The binder covers a mostly helical surface near the N-terminus of a DUF1801 domain-containing protein from Azohydromonas, along with a neighbouring strand and turn. It is a 63-residue minibinder with three helices. The complex structures, and the binding effects judged from them, are all computed rather than measured.

Target sequence: MRRLSNSAALVDNWFDMLPPHQQATVRALHGAVLDAAPQLIPSVKWGNLAYLDGPAQLLSISTHKTHAQLQAARVLCAMLPPHGPGDEAADHPLARPLKCRYSQPVDEGQVARVVRACMQLRHEHEAPHPEES

Starting binder: QTLLEKAEKFMKKYERVFDRLMKNNANKDDMRQFFYIFKKRSKEYKDIKEVKDFYNKLKKKFQ

Structure prediction before any mutation:
């Protein structure tokens, strides 16, 4: 028997106590997130499942009546390309939360696009600025 | 399953997690997250004495 960390114990409990009709979708969504970025660490925050890269939360899963939702952290959304909702920035994978209806299979390709976009913005935010602009 | 039987299963699971967290010296933030999960998931059992008592204990200590 391996000893779980406190965060891991909270995550296990979060999954175990999901309503039955949500179990398959939420677990598939979770698997797809980790398949796309295995280094992310799941942690429970404010009743939702957050994904951490070191100290930074990049993504979270929340559950709703008809769908689970994968949402980029607010700090990443603030980094989206400039100028005006409704232009090319509106087509960005992070422009809207990804909704996964419980009645439908999870689209792993869409999940991967969202996760990759978060990792790219995380990399750009973390990269040393060579000069102050 | 009766509401009471569901509540007993619910409490058994959460008490096991709570005991593990306490034995592993969970910090205040971990316990606050535990409280938030419990608060959200326990609403359907709000009138069951055992659940209400545990909720109030957690709220007092970790909110």
């Amino acid at each position: 028997m391996r000893r779980l960390s406190n965060s891991a114990a909270l995550v296990d409990n979060w999954f175990d106590m999901l309503p039955p009709h949500q179990q398959a979708t939420v677990r598939a969504l979770h698997g797809a997130v980790l398949d796309a970025a295995p280094q992310l660490i799941p942690s429970v925050k404010w009743g939702n499942l957050a994904y951490l890269d070191g100290p930074a939360q990049l993504l979270s899963i929340s559950t709703h009546k008809t769908h689970a939702q994968l949402q980029a952290a607010r700090v990443l959304c603030a980094m989206l390309p400039p100028h005006g909702p409704g232009d090319e920035a509106a087509d960005h994978p992070l422009a809207r939360p990804l909704k996964c209806r419980y009645s439908q299979p999870v689209d792993e390709g869409q999940v991967a696009r969202v996760v990759r976009a978060c990792m790219q913005l995380r990399h750009e935010h973390e990269a040393p600025h060579p000069e102050e602009s | 399953q009766t509401l009471l039987e569901k509540a007993e299963k619910f409490m058994k699971k959460y008490e096991r997690v709570f005991d593990r967290l306490m034995k592993n010296n969970a910090n205040k933030d971990d316990m606050r997250q535990f409280f938030y999960i419990f608060k959200k998931r326990s609403k359907e059992y709000k009138d069951i004495k055992e659940v209400k008592d545990f909720y109030n204990k957690l709220k007092k200590k970790f909110q």

At the start, binder helix 1 runs along the target helix from Asn6 to Met17. Binder helix 2 meets target Leu10, Trp14 and Met17, and reaches across to Val44, Lys45 and Trp46. Each variant is made from, and compared with, the best design so far, called the parent.

## Variant 1: Arg20

Scoring alanine in place of Arg20 suggests unchanged predicted binding. The arginine, on helix 1, only grazes target Leu4, Asn6 and Ala9, and alanine makes no lasting contact. The long side chain apparently contributes little. The parent stays.

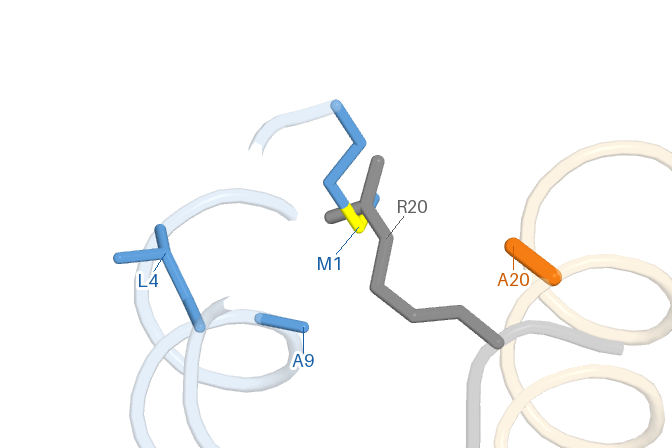
Alanine (orange) in place of binder Arg20 (gray), with target Met1, Leu4 and Ala9 in blue. These views use one predicted model apiece and draw its polar contacts as dashes; only those that persist from model to model count as bonds in the text.

## Variant 2: Val17

Glutamate in place of Val17 seems to hurt modelled binding. This helix 1 valine rests against target Asn13, and with glutamate the binder cannot be placed reliably. A carboxylate is costly to strip of water, which may make it a poor fit between the helices. Valine stays.

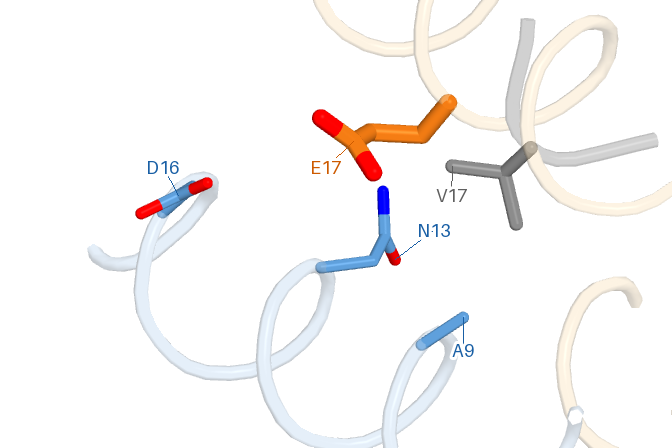
Glutamate in place of binder Val17, with target Ala9, Asn13 and Asp16.

## Variant 3: Asn24

The variant with histidine in place of Asn24 is predicted to bind more weakly than the parent. At the end of helix 1, Asn24 hydrogen-bonds to target Arg3 and, through its backbone, to target Asn6. The variant's pose is uncertain, so it is only a guess that the bulkier ring disturbs this arrangement. The edit is dropped.

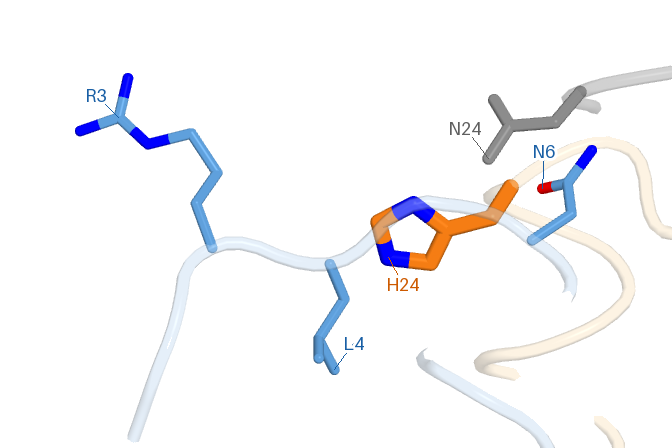
Histidine in place of binder Asn24, with target Arg3, Leu4 and Asn6.

## Variant 4: Gln1 and Arg20

Relative to the parent, methionine in place of Gln1 with alanine in place of Arg20 is expected to bind better. Neither residue at the binder's N-terminus holds a target contact, and Ala20 just brushes target Asn6. Since alanine alone is neutral, the gain seems to need the methionine, but the contacts don't explain it. Both edits carry forward.

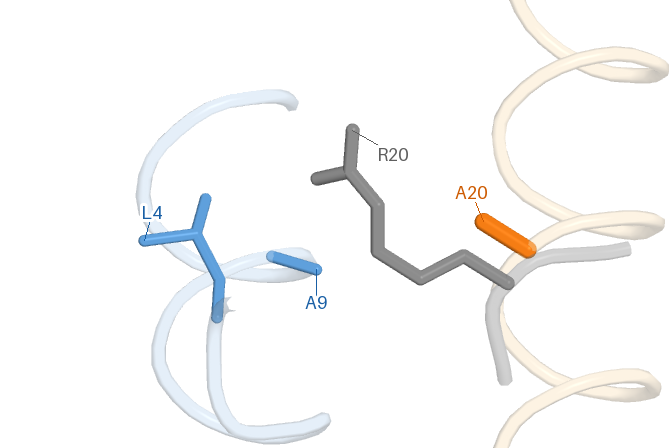
Alanine in place of binder Arg20, with target Leu4 and Ala9.

## Variant 5: Tyr36

Modelling methionine in place of Tyr36 suggests poorer binding. Both side chains reach from helix 2 to target Trp46, and the variant even adds hydrogen bonding from binder Lys40 to target Thr63. A flat, rigid ring probably suits the tryptophan better than a flexible chain does. Tyrosine stays.

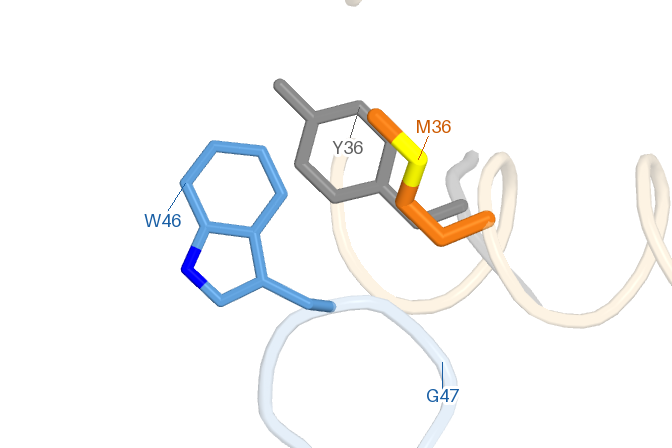
Methionine in place of binder Tyr36, with target Trp46 and Gly47.

## Variant 6: Phe34

Valine in place of Phe34 seems to hurt predicted binding badly. The phenylalanine, on helix 2, lies against target Leu10, and the variant yields no trustworthy complex. Valine is shorter and less comfortable in a helix, so it may both miss the leucine and loosen the binder's own packing. It is not kept.

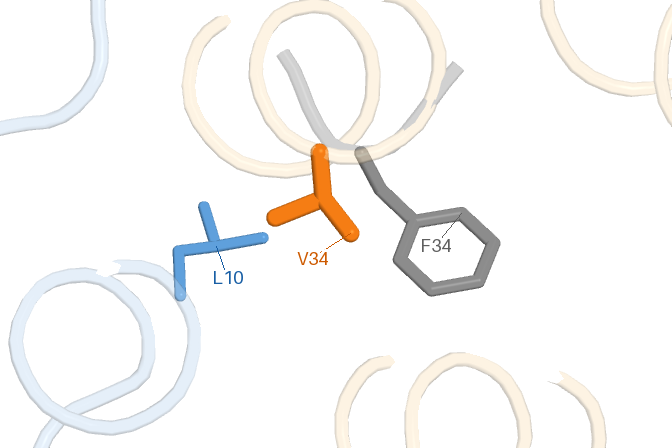
Valine in place of binder Phe34, laid onto the parent's pose, with target Leu10.

## Variant 7: Asn25 and Tyr36

With leucine in place of Asn25 and methionine in place of Tyr36, the binder is predicted to be far weaker. In the parent, loop residue Asn25 skims target Asn6 and Tyr36 meets target Trp46; the variant's contacts are too uncertain to read. Methionine alone costs less, suggesting that leucine adds damage, perhaps because asparagine better suits the turn. Both edits are dropped.

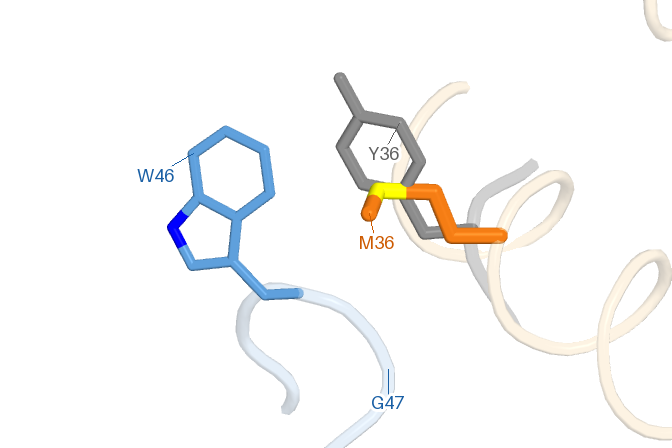
Methionine in place of binder Tyr36, beside target Trp46 and Gly47.

## Variant 8: Asp30 and Gln33

Glutamate in place of Asp30 with alanine in place of Gln33 is expected to bind about as well as the parent. On helix 2, Asp30 hardly reaches target Asn6 and Leu10, whereas the longer glutamate hydrogen-bonds to Asn6. Alanine gives up the glutamine's contact with target Lys45 and its hydrogen bond to the target Trp46 backbone. Gain and loss may cancel, or both may be minor. The parent stays.

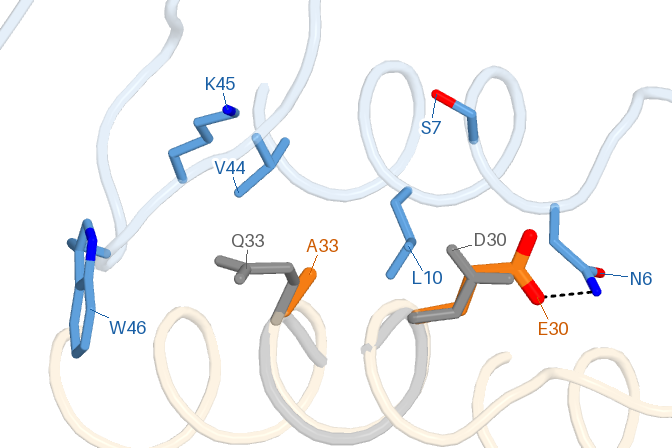
Glutamate and alanine in place of binder Asp30 and Gln33, with target Asn6, Ser7, Leu10, Val44, Lys45 and Trp46.

## Variant 9: Leu21 and Tyr36

Scoring phenylalanine in place of both Leu21 and Tyr36 points to much poorer predicted binding. Leu21, on helix 1, fits against target Asn6 and Leu10, and Tyr36 against target Trp46. The variant has no dependable pose. Crowding at position 21 is plausible, but cannot be separated from the lost hydroxyl at 36. Neither edit is kept.

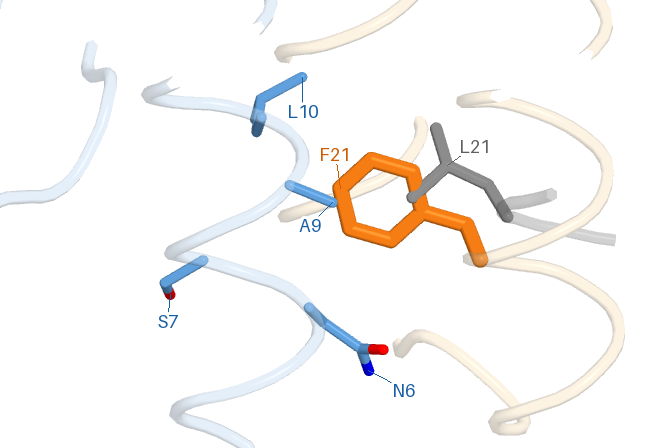
Phenylalanine in place of binder Leu21, with target Asn6, Ser7, Ala9 and Leu10.

## Variant 10: Ile37

Leucine in place of Ile37 seems to help modelled binding a great deal. Isoleucine at this helix 2 position touches target Val44, while leucine settles against target Trp14 and Gly47. Elsewhere, binder Lys13 gains contact with target Asn13 and a salt bridge to Asp16, and binder Gln33 leans on target Trp46.

The two side chains are isomers, so shape is the likely explanation. Leucine branches one carbon farther from the backbone, which may put its methyl groups closer to Trp14 and also suits a helix. This becomes the parent.

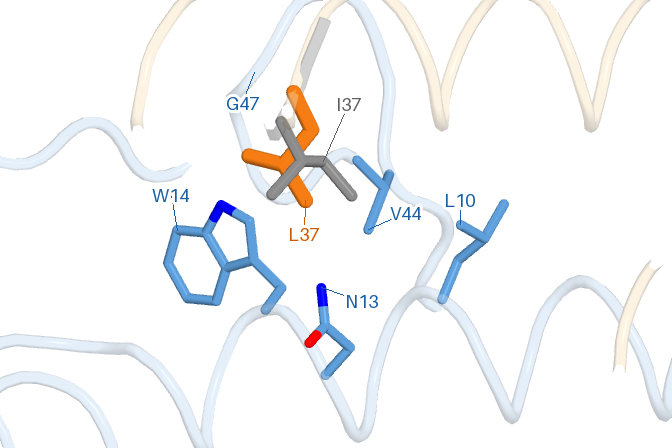
Leucine in place of binder Ile37, with target Leu10, Asn13, Trp14, Val44 and Gly47.

## Variant 11: Phe10 and Tyr14

The variant with methionine in place of Phe10 and phenylalanine in place of Tyr14 is about level with the parent in predicted binding. On helix 1, position 10 loosens its contact with target Met17, while position 14 keeps Met17 but loses target Asn13. Binder Arg41 moves against Met17, possibly compensating. The parent stays.

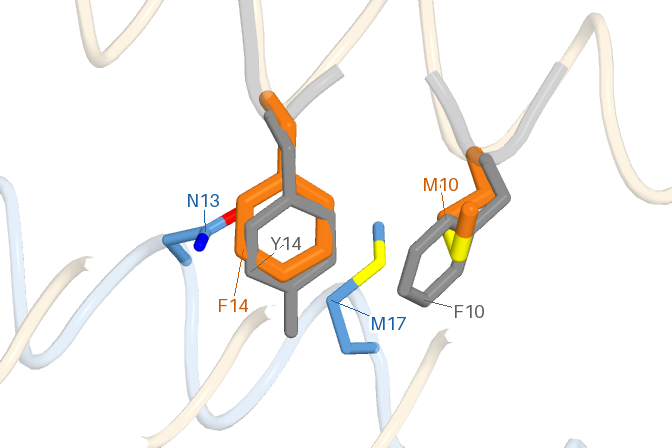
Methionine and phenylalanine in place of binder Phe10 and Tyr14, with target Asn13 and Met17.

## Variant 12: Tyr14 and Asn25

Relative to the parent, valine in place of Tyr14 with aspartate in place of Asn25 is expected to bind far worse. Valine keeps target Met17 but loses Asn13, and binder Lys13 loses both, along with its salt bridge to target Asp16. Position 25 still only grazes target Asn6. The missing ring may unsettle helix 1, though the new charge could also matter. Both edits are dropped.

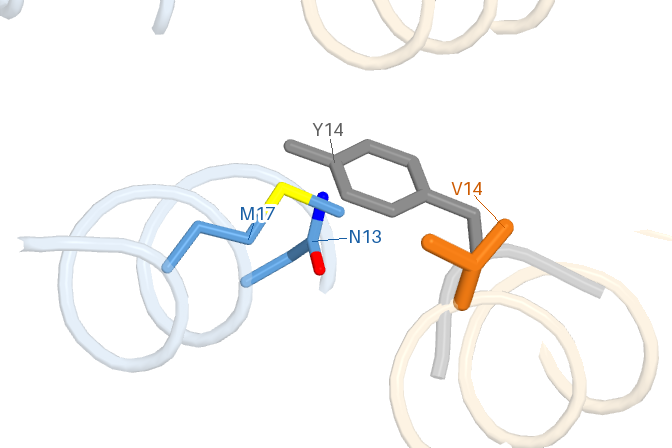
Valine in place of binder Tyr14, with target Asn13 and Met17.

## Variant 13: Asp29 and Leu37

Modelling asparagine in place of Asp29 and proline in place of Leu37 suggests much poorer binding. Asparagine forfeits a salt bridge to target Lys45. Proline loses target Trp14 and only skims Val44 and Gly47; lacking a backbone NH, it probably strains helix 2 as well. Either edit could be costly, and neither is kept.

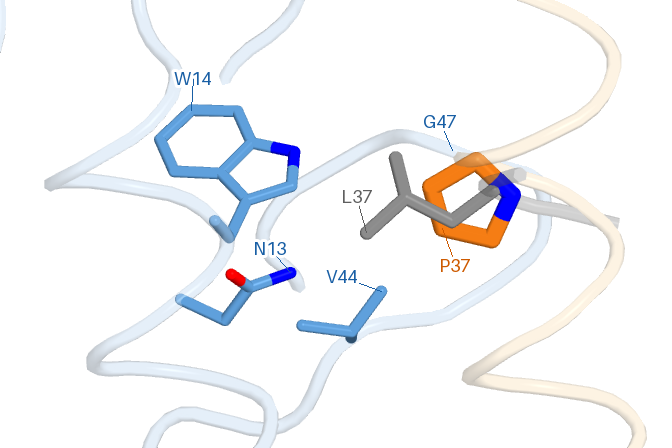
Proline in place of binder Leu37, with target Asn13, Trp14, Val44 and Gly47.

## Variant 14: Lys57

Glutamate in place of Lys57 looks neutral for predicted binding. The position is on helix 3, where neither side chain holds a target contact, which probably explains why a charge reversal is tolerated. The parent stays.

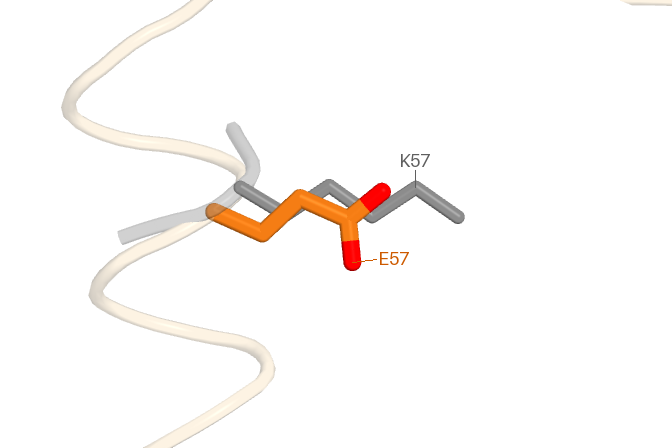
Glutamate in place of binder Lys57, with no target residue near enough to draw.

## Variant 15: Asp30

The variant with lysine in place of Asp30 is predicted to be a far weaker binder. Lysine lies along target Asn6, Ser7 and Leu10, a patch that aspartate scarcely reaches, but binder Gln33 and Tyr36 lose packing against target Trp46 and Gly47, respectively. A positive charge may sit poorly beside the target's nonpolar Leu10 and positive Arg3, outweighing the added contact. The edit is dropped.

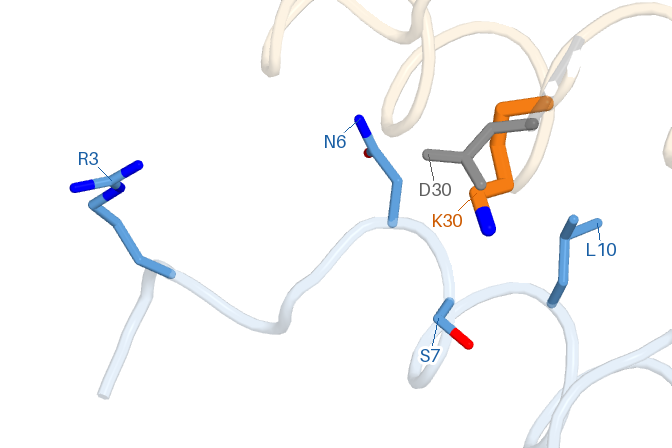
Lysine in place of binder Asp30, with target Arg3, Asn6, Ser7 and Leu10.

## Variant 16: Tyr14 and Asn24

Asparagine in place of Tyr14 with aspartate in place of Asn24 is expected to bind far worse than the parent. Position 14 trades packing against target Asn13 and Met17 for a hydrogen bond to Asn13. Position 24 touches target Asn6 only lightly either way, and binder Lys40 loses its hydrogen bond to target Asn48. Ring loss is again a suspect, again confounded by a new aspartate. The parent stays.

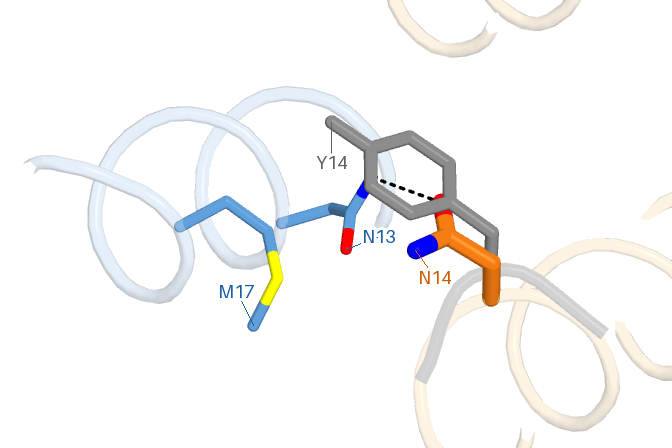
Asparagine in place of binder Tyr14, with target Asn13 and Met17.

## Variant 17: Lys23 and Asp30

Scoring tyrosine in place of Lys23 and tryptophan in place of Asp30 suggests better predicted binding. Lys23, on helix 1, has no lasting target contact, whereas tyrosine rests against target Arg3. Tryptophan turns the aspartate's glancing contact into packing across target Asn6, Ser7 and Leu10. New hydrogen bonds link binder Tyr14 to target Asn13, and binder Asn24 to target Asn6 and the Leu4 backbone.

Lysine at position 30 reaches the same patch and fares badly, so an uncharged ring may be the better way to cover it. No variant isolates either edit, however, and they carry forward as a pair.

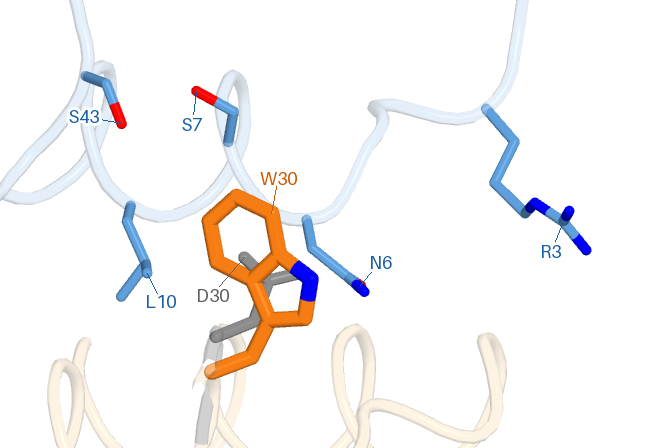
Tryptophan in place of binder Asp30, with target Arg3, Asn6, Ser7, Leu10 and Ser43.

## Variant 18: Trp30 and Lys40

Glutamate in place of Trp30 with asparagine in place of Lys40 seems to hurt modelled binding severely. Glutamate hydrogen-bonds to target Asn6 but gives up Ser7 and Leu10. Farther along helix 2, asparagine loses the lysine's hydrogen bond to target Asn48 and merely brushes Gly47. Binder Lys13 also loses contacts, including a salt bridge to target Asp12. Both edits plausibly contribute, and neither is kept.

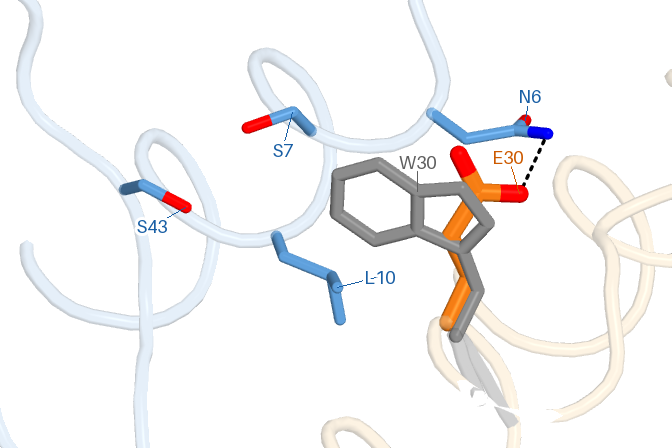
Glutamate in place of binder Trp30, with target Asn6, Ser7, Leu10 and Ser43.

## The resulting design

Variant 17 is the best overall and is predicted to bind far better than the start, with a confidently modelled interface. It carries Met1, Ala20, Tyr23, Trp30 and Leu37.

Final binder: MTLLEKAEKFMKKYERVFDALMYNNANKDWMRQFFYLFKKRSKEYKDIKEVKDFYNKLKKKFQ

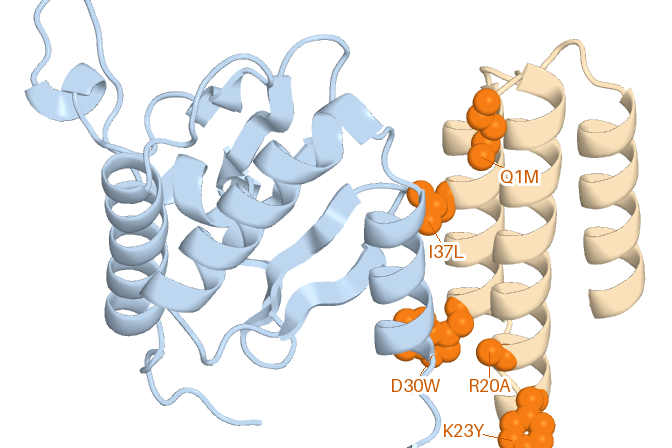
The final complex, with the target pale blue, the binder pale orange and side chains that differ from the start as orange spheres.

## What this target wants

The predictions favor well-shaped nonpolar and aromatic side chains on binder helix 2. Leucine at 37, against target Trp14 and Gly47, is the clearest single gain. Single edits also support phenylalanine at 34 against target Leu10 and tyrosine at 36 against target Trp46. Tryptophan at 30 and tyrosine at 23 are favored together, covering the start of the target helix and nearby Arg3.

On helix 1, they favor valine at 17 and asparagine at 24. An aromatic ring at 14 and leucine at 21 also look preferable, though that evidence comes from paired edits. Around this core, the modelled polar contacts join binder Lys13 to target Asp12 and Asp16, binder Lys40 to target Asn48, and binder Arg41 to the target Trp14 backbone. Binder positions 20 and 57 tolerate the edits tried.

The predictions disfavor glutamate at binder position 17, histidine at 24, lysine at 30, and giving up the rings at 34 or 36. Less certainly, they argue against small residues at 14, extra bulk at 21 and proline at 37. Added contact alone is a poor guide here, and the favored side chains appear to match the surface in both shape and charge.